# Nanobody swaps against Galdieria SRP9

Target, the signal recognition particle 9 kDa protein from Galdieria: MVYLEEWPVFWSTVQRMYFNKPNKTRYSVKYRSKDGKITLKVTDDQECLQFMLHPNQDLEKLKTINAWFLANMSTLSTEKSAV

Starting binder, a nanobody (VHH): QVQLVESGGGSVQAGGSLRLSCAASGSISSNSNMGWYRQAPGKQRELVAAILTGGSTYYADFVKGRFTISRDNAKNTVYLQMNSLKPEDTAVYYCKALISSGRSPSRRGDYWGQGTQVTVSS

Co-folded model of the target and the binder:
């Protein structure tokens, strides 16, 4: 499990993972209401990438990845975990 | 039905250039992810370059700026411009399309061309 701190690195790796293994790539968003932290997680059963969003600064990043997966993986559910 | 037809392969001297084309027939939209893999004898197939949804591009590290992927949506065709070719680039090059057709699973998946040979002589 790898936390990536640079959006461009995270984003390019996510797209590469999907292109290589579209049927195994899964995307989820974890929201923790206690402190408002949002974590993006993408996995293909071999690699697991995570990226921490800063809620006040990174909403465009969240919109970007959600729209991309929706356009590419209309049969994949975006899984949300409420805590 | 989706079919991918590669062309533009051949033999060239080291330092030369080739332009590969991958023409797609059937229902391929500009939202499809398309790319090129290559396989040298005795090696595993490896990703070379891709043009992704939204227009983003990916290149493998070994490309080192020598190859450029592009798309002509009017012709439903993806190109790989290969410059400064090396003998190590000798391989069969395969086009791949990743189709997402909404909730029609029978059309979703990986589609591959038959491959085109690239041979680079020293």

Numbering runs sequentially along each chain rather than following an antibody scheme. The target site spans a helical stretch from S12 to N20, loop residues P22 and N23, a second helical stretch from A67 to M73, and the loop beyond it.

All structures and outcomes here are computed, so every binding effect is a prediction. Each variant swaps binder residues in the reference, the best design so far. Initially that is the starting nanobody, which has no reliable placement on the target.

## Across the CDR loops

A50Q+S100M lengthens two small side chains, in CDR2 and CDR3, neither with known contacts. The binder's predicted hold on the target loosens. The variant also lacks a dependable pose, so no contact explains the loss.

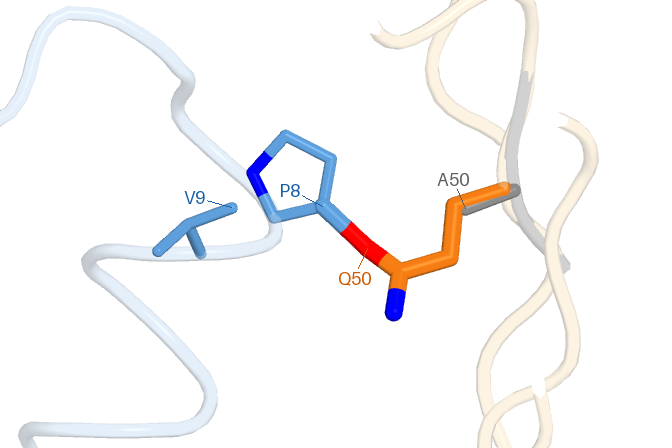
A50Q near target P8 and V9, with the old binder laid onto the new pose (old side chain gray, new orange, target residues blue). In every panel, a dashed line is a polar contact in that particular model; some don't hold up in repeat predictions, and the text doesn't count them.

G35D+L98F adds an acid to CDR1 and an aromatic ring to CDR3, again where contacts are unknown. The model indicates impaired binding. Placement stays uncertain, and the two effects cannot be separated.

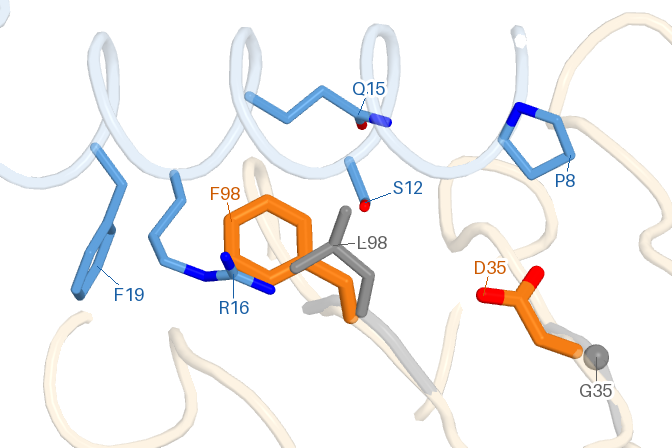
G35D+L98F with target P8, S12, Q15, R16 and F19, the old binder overlaid on the new pose.

K96G+R108T removes two positive CDR3 side chains with no established partners. This variant is predicted to perform worse than the reference. Lost charge or added flexibility could matter, but there is no trustworthy pose to check.

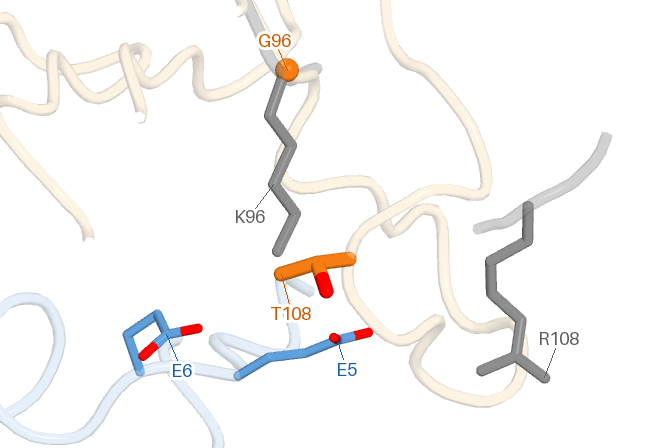
K96G+R108T with target E5 and E6, the old binder overlaid on the new pose.

N33E+K96E puts acids in CDR1 and CDR3, also at positions without assigned contacts. The modelled grip weakens, and the binder remains unplaced. Extra negative charge may suit this target poorly.

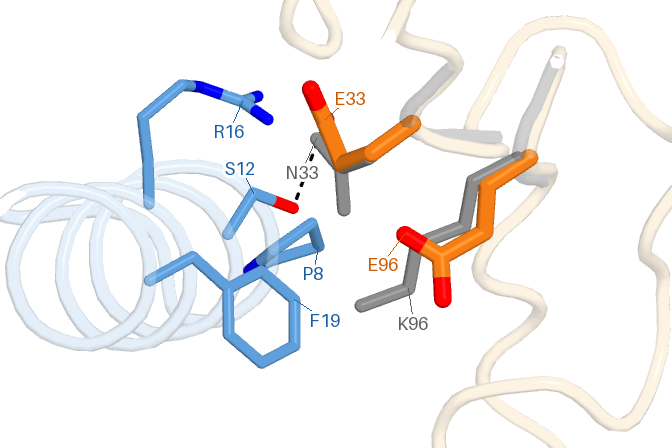
N33E+K96E with target P8, S12, R16 and F19, the old binder overlaid on the new pose.

K96L+G102R moves a positive charge along CDR3, between positions whose partners are unknown. Computed binding is impaired, still without a credible pose. Three different replacements of K96 now accompany losses, though never alone.

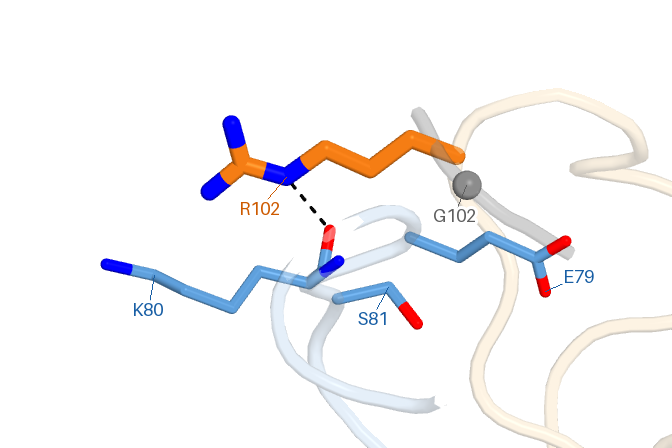
G102R with target E79, K80 and S81, the old binder overlaid on the new pose.

T53L+G102T enlarges a residue each in CDR2 and CDR3, neither with defined contacts. The variant is expected to fare worse than the reference. Its position is too uncertain to suggest why.

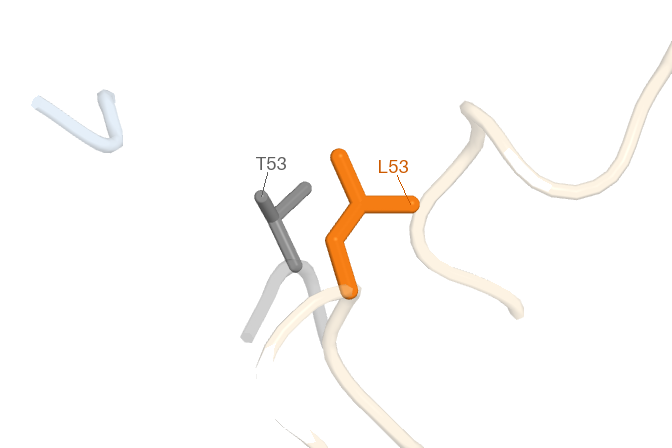
T53L, with the old binder overlaid on the new pose and no target residue near enough to draw.

S100R+R107Y adds an arginine to CDR3 and turns another into tyrosine, with no prior contacts to go on. The predicted hold tightens, and this becomes the reference. A pose now emerges, in which R100 grazes target N72 and L76 while Y107 has no lasting partner. Such sparse contacts do not explain the gain; a change in loop shape might.

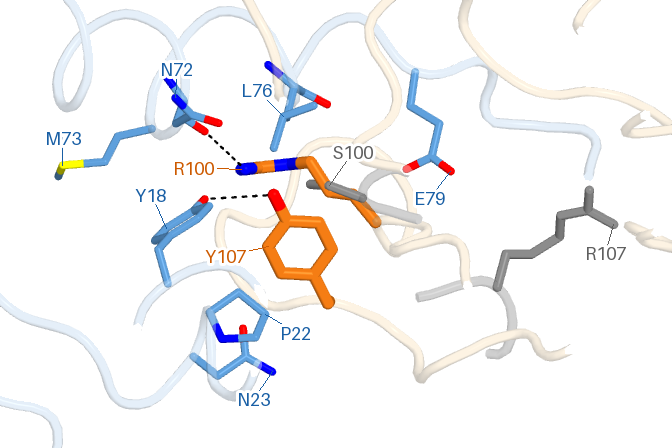
S100R+R107Y with target Y18, P22, N23, N72, M73, L76 and E79, the old binder overlaid on the new pose.

## CDR2 and the target helices

Y58E+Y107F changes two tyrosines: Y58 rests against target R16, while Y107 makes no stable contact. The model reports severely impaired binding, and the pose is no longer reliable. Glutamate might seem a natural partner for arginine, but the broad ring lying against that side chain may matter more. Y107F could also contribute.

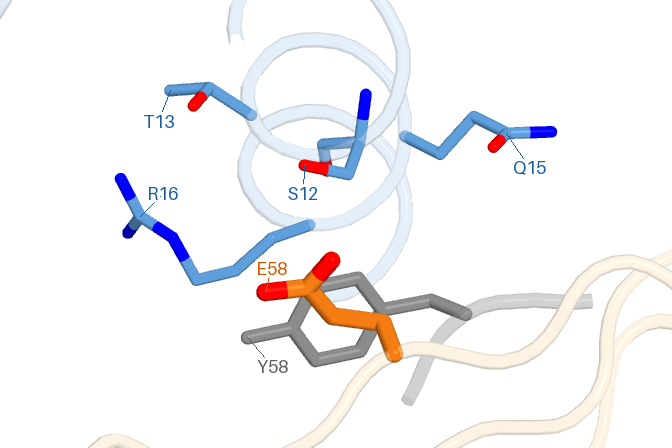
Y58E beside target S12, T13, Q15 and R16.

L52F+T53V alters neighbors in CDR2. L52 sits against target Q15, F19 and W68, and T53 hydrogen-bonds to target N72. The variant is predicted to far outperform the reference and replaces it. F52 keeps the leucine's partners and adds target Y18 and N72, while V53 nestles against target A71. The T53 bond is gone, as is one from binder S56 to target Q15. Fuller nonpolar coverage of this aromatic patch probably outweighs those losses, though the credit belongs to the pair.

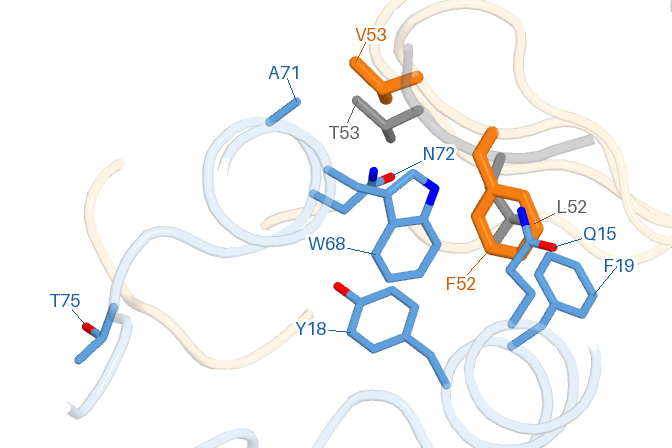
L52F+T53V among target Q15, Y18, F19, W68, A71, N72 and T75.

## Around target F19 and the adjoining loop

N33M+Y58Q+K96L replaces three engaged residues. N33 and K96 both lean on target F19, hydrogen-bonding to target N72 and the F19 backbone respectively, and Y58 covers target S12, Q15 and R16. The computed hold loosens sharply, leaving no dependable pose. Methionine and leucine side chains cannot make those bonds, and glutamine lacks the ring, so any of the three may be responsible.

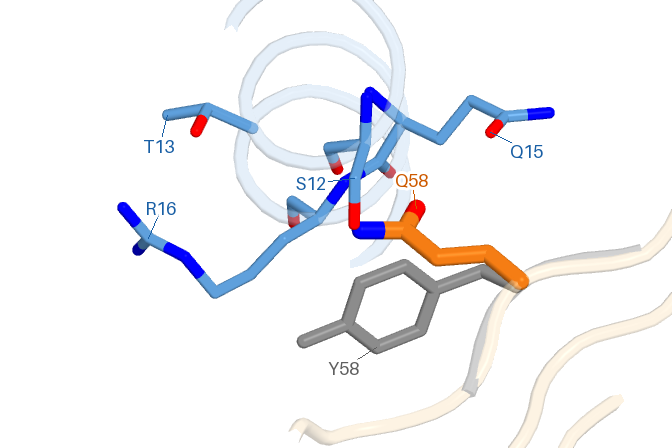
Y58Q with target S12, T13, Q15 and R16, the variant overlaid on the earlier design's pose.

M34L+G102R changes M34, which only brushes target F19, and G102, which has no consistent partner. Modelled binding is essentially unaltered, and the reference stays. L34 brushes F19 too, R102 just reaches target E79, and binder F52 loses touch with target N72. Both swapped positions appear peripheral in this pose.

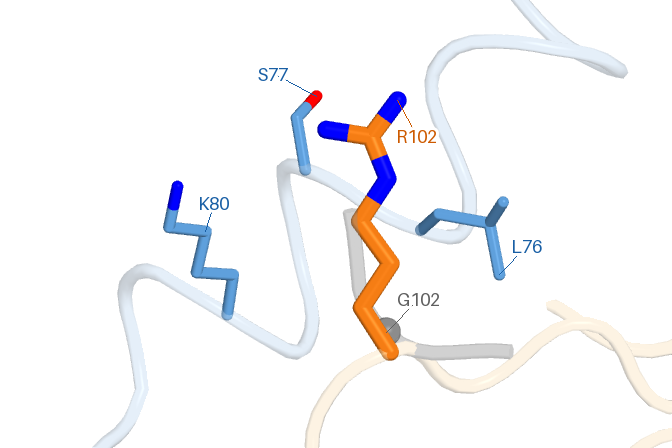
G102R with target L76, S77 and K80, the old binder overlaid on the new pose.

L98Y+S106L+Y107V reworks CDR3. L98 lies against target F19 and P22, and S106 skims target N23. In the current reference, Y107 meets target P22 and bonds to N23 through its own backbone. The variant is predicted to perform on par with the reference and is not kept. Y98 retains P22 and trades F19 for a hydrogen bond to N23. L106 and V107 make no steady contact, while binder R100 settles against target N72. Gains and losses plausibly cancel.

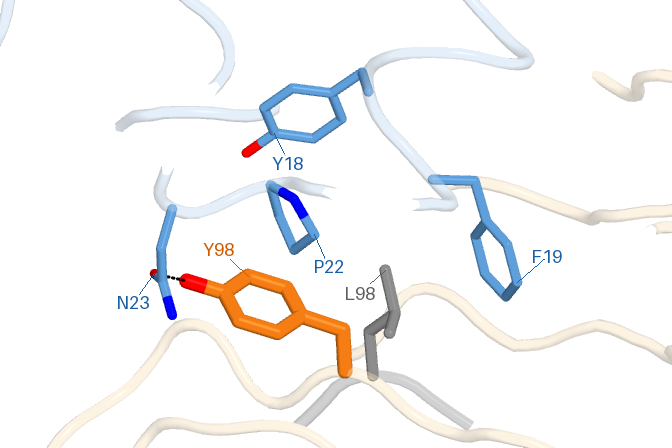
L98Y beside target Y18, F19, P22 and N23.

## CDR2 and CDR3 across the site

T57S+Y58R changes T57, in slight contact with target Q15, and Y58, which spans target S12, Q15 and R16. The predicted hold becomes much looser, with no reliable placement. Arginine might be repelled by R16, but acidic, neutral and basic replacements all accompany a lost pose. The missing ring is the simpler inference.

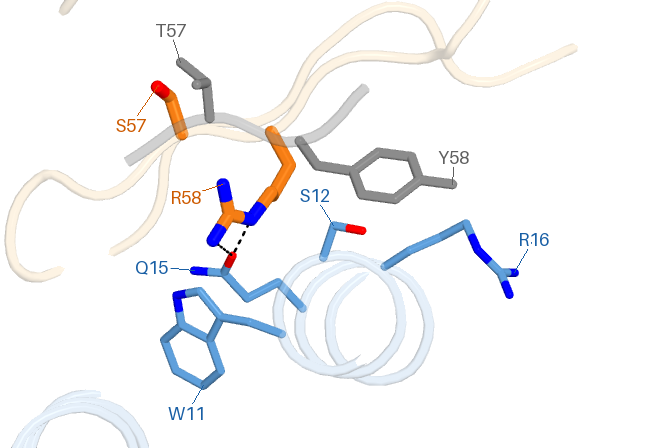
T57S+Y58R with target W11, S12, Q15 and R16.

G35W+K96Y+L98M changes three residues around target F19. G35 grazes it, K96 lies along it and bonds to its backbone, and L98 bridges it and target P22. The model gives greatly impaired binding and no trustworthy pose. Two bulky rings may crowd the space F19 occupies, and the lysine's amine is lost as well.

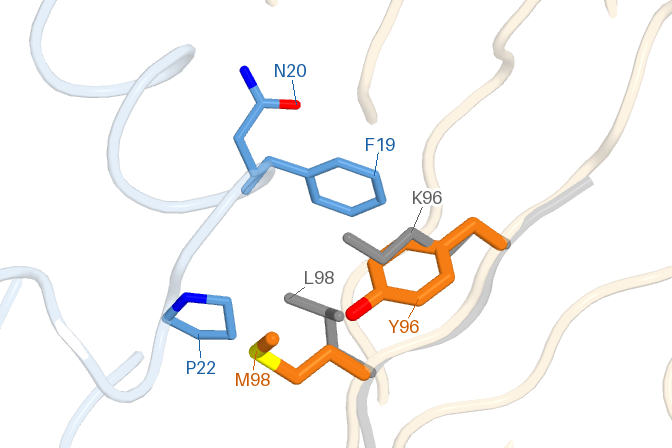
K96Y+L98M with target F19, N20 and P22, the variant overlaid on the earlier design's pose.

G54R+Y107R+G109D replaces two glycines that lack steady contacts and restores the original arginine at 107, where tyrosine touches target P22 and makes a backbone bond to N23. The variant is predicted to outperform the reference and takes its place.

The pose shifts. R54 lies across target A67 and A71, R107 rests on target N23, and D109 has no regular partner. Binder S56 and the T57 backbone gain hydrogen bonds to target Q15, L98 reaches target Y18, and F52 leaves target N72. Arginine's long nonpolar stem may suit the small alanines, but the gain could equally come from the overall reseating.

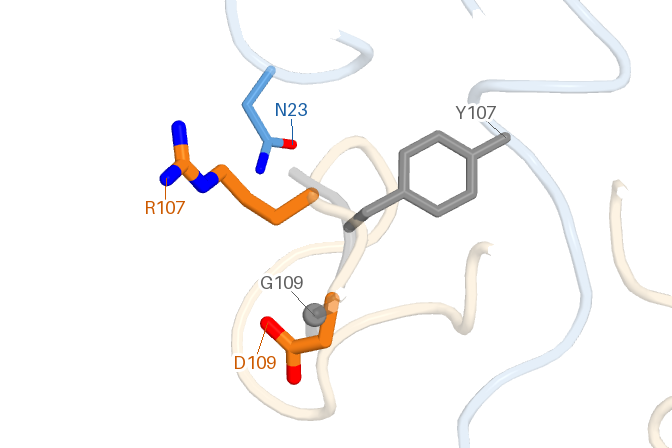
Y107R+G109D with target N23, the old binder overlaid on the new pose.

Y58W+L98Y+R107S changes Y58, over target S12, Q15 and R16; L98, against target Y18, F19 and P22; and R107, on target N23. The modelled hold loosens, so the reference stands.

W58 keeps the tyrosine's partners and adds hydrogen bonds to S12, consistent with a ring suiting this spot. However, Y98 retains only P22, and S107 has no stable contact. As the pose shifts, binder V53 meets target N72 and K96 bonds to the target N20 backbone, but R54 leaves target A67, and S56 and T57 lose their bonds to Q15. These scattered losses probably outweigh the additions.

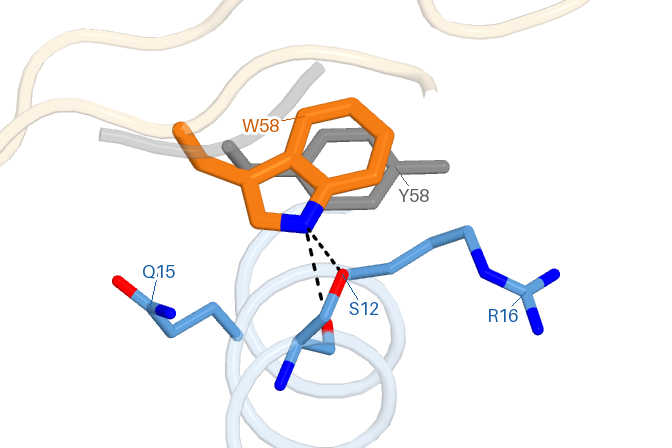
Y58W beside target S12, Q15 and R16.

F52P+Y59G+L98M replaces F52, set against target Q15, F19 and W68; Y59, which skims target S12; and L98, on target Y18, F19 and P22. The computed result is strongly impaired binding, and the reference is retained. P52 and M98 keep only F19, and G59 has no steady contact. Binder Y37 exchanges packing against F19 for a bond to its backbone, R54 loses target A67, and S56 loses its bond to Q15. Thinner coverage of the aromatic patch is the likely cause, and proline may also distort CDR2.

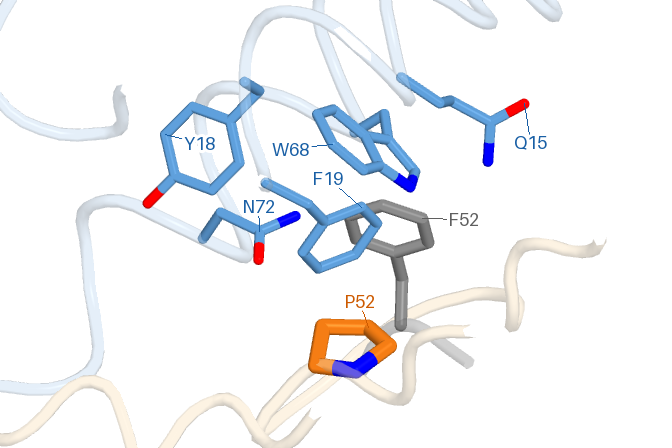
F52P with target Q15, Y18, F19, W68 and N72.

## What the target asks of a binder

The best design carries L52F+T53V+G54R+S100R+G109D, with position 107 back to arginine. It has a confidently modelled interface and is predicted to bind far better than the start.

Its sequence: QVQLVESGGGSVQAGGSLRLSCAASGSISSNSNMGWYRQAPGKQRELVAAIFVRGSTYYADFVKGRFTISRDNAKNTVYLQMNSLKPEDTAVYYCKALIRSGRSPSRRDDYWGQGTQVTVSS

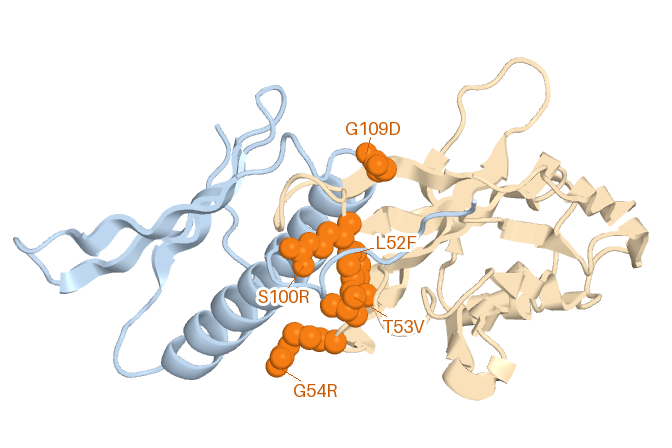
The whole complex, target pale blue and binder pale orange, with side chains that differ from the start as orange spheres.

The predictions favor enclosing target F19, here with binder N33, Y37, L47, A50, F52, K96 and L98. Within that shell, they favor an aromatic residue at 52 that also reaches target W68, and leucine at 98 spanning target Y18 to P22. Polar groups add hydrogen bonds: binder N33 to target N72, Y37 to target N20, and K96 to the F19 backbone.

Along CDR2, the preferred pattern is a compact nonpolar residue at 53 and a long side chain at 54 over the target alanines. S56 bonds to target Q15 and W68, the T57 backbone bonds to Q15, and a ring at 58 covers target S12, Q15 and R16. In CDR3, S106 meets target M73 and R107 meets target N23, while R108 lies on target P22 and hydrogen-bonds to N23 and the N72 backbone.

The predictions argue against a non-aromatic residue at 58, replacing K96, proline at 52, and added bulk at 35 beside target F19. Because every swap comes with others, these preferences remain inferences from combinations.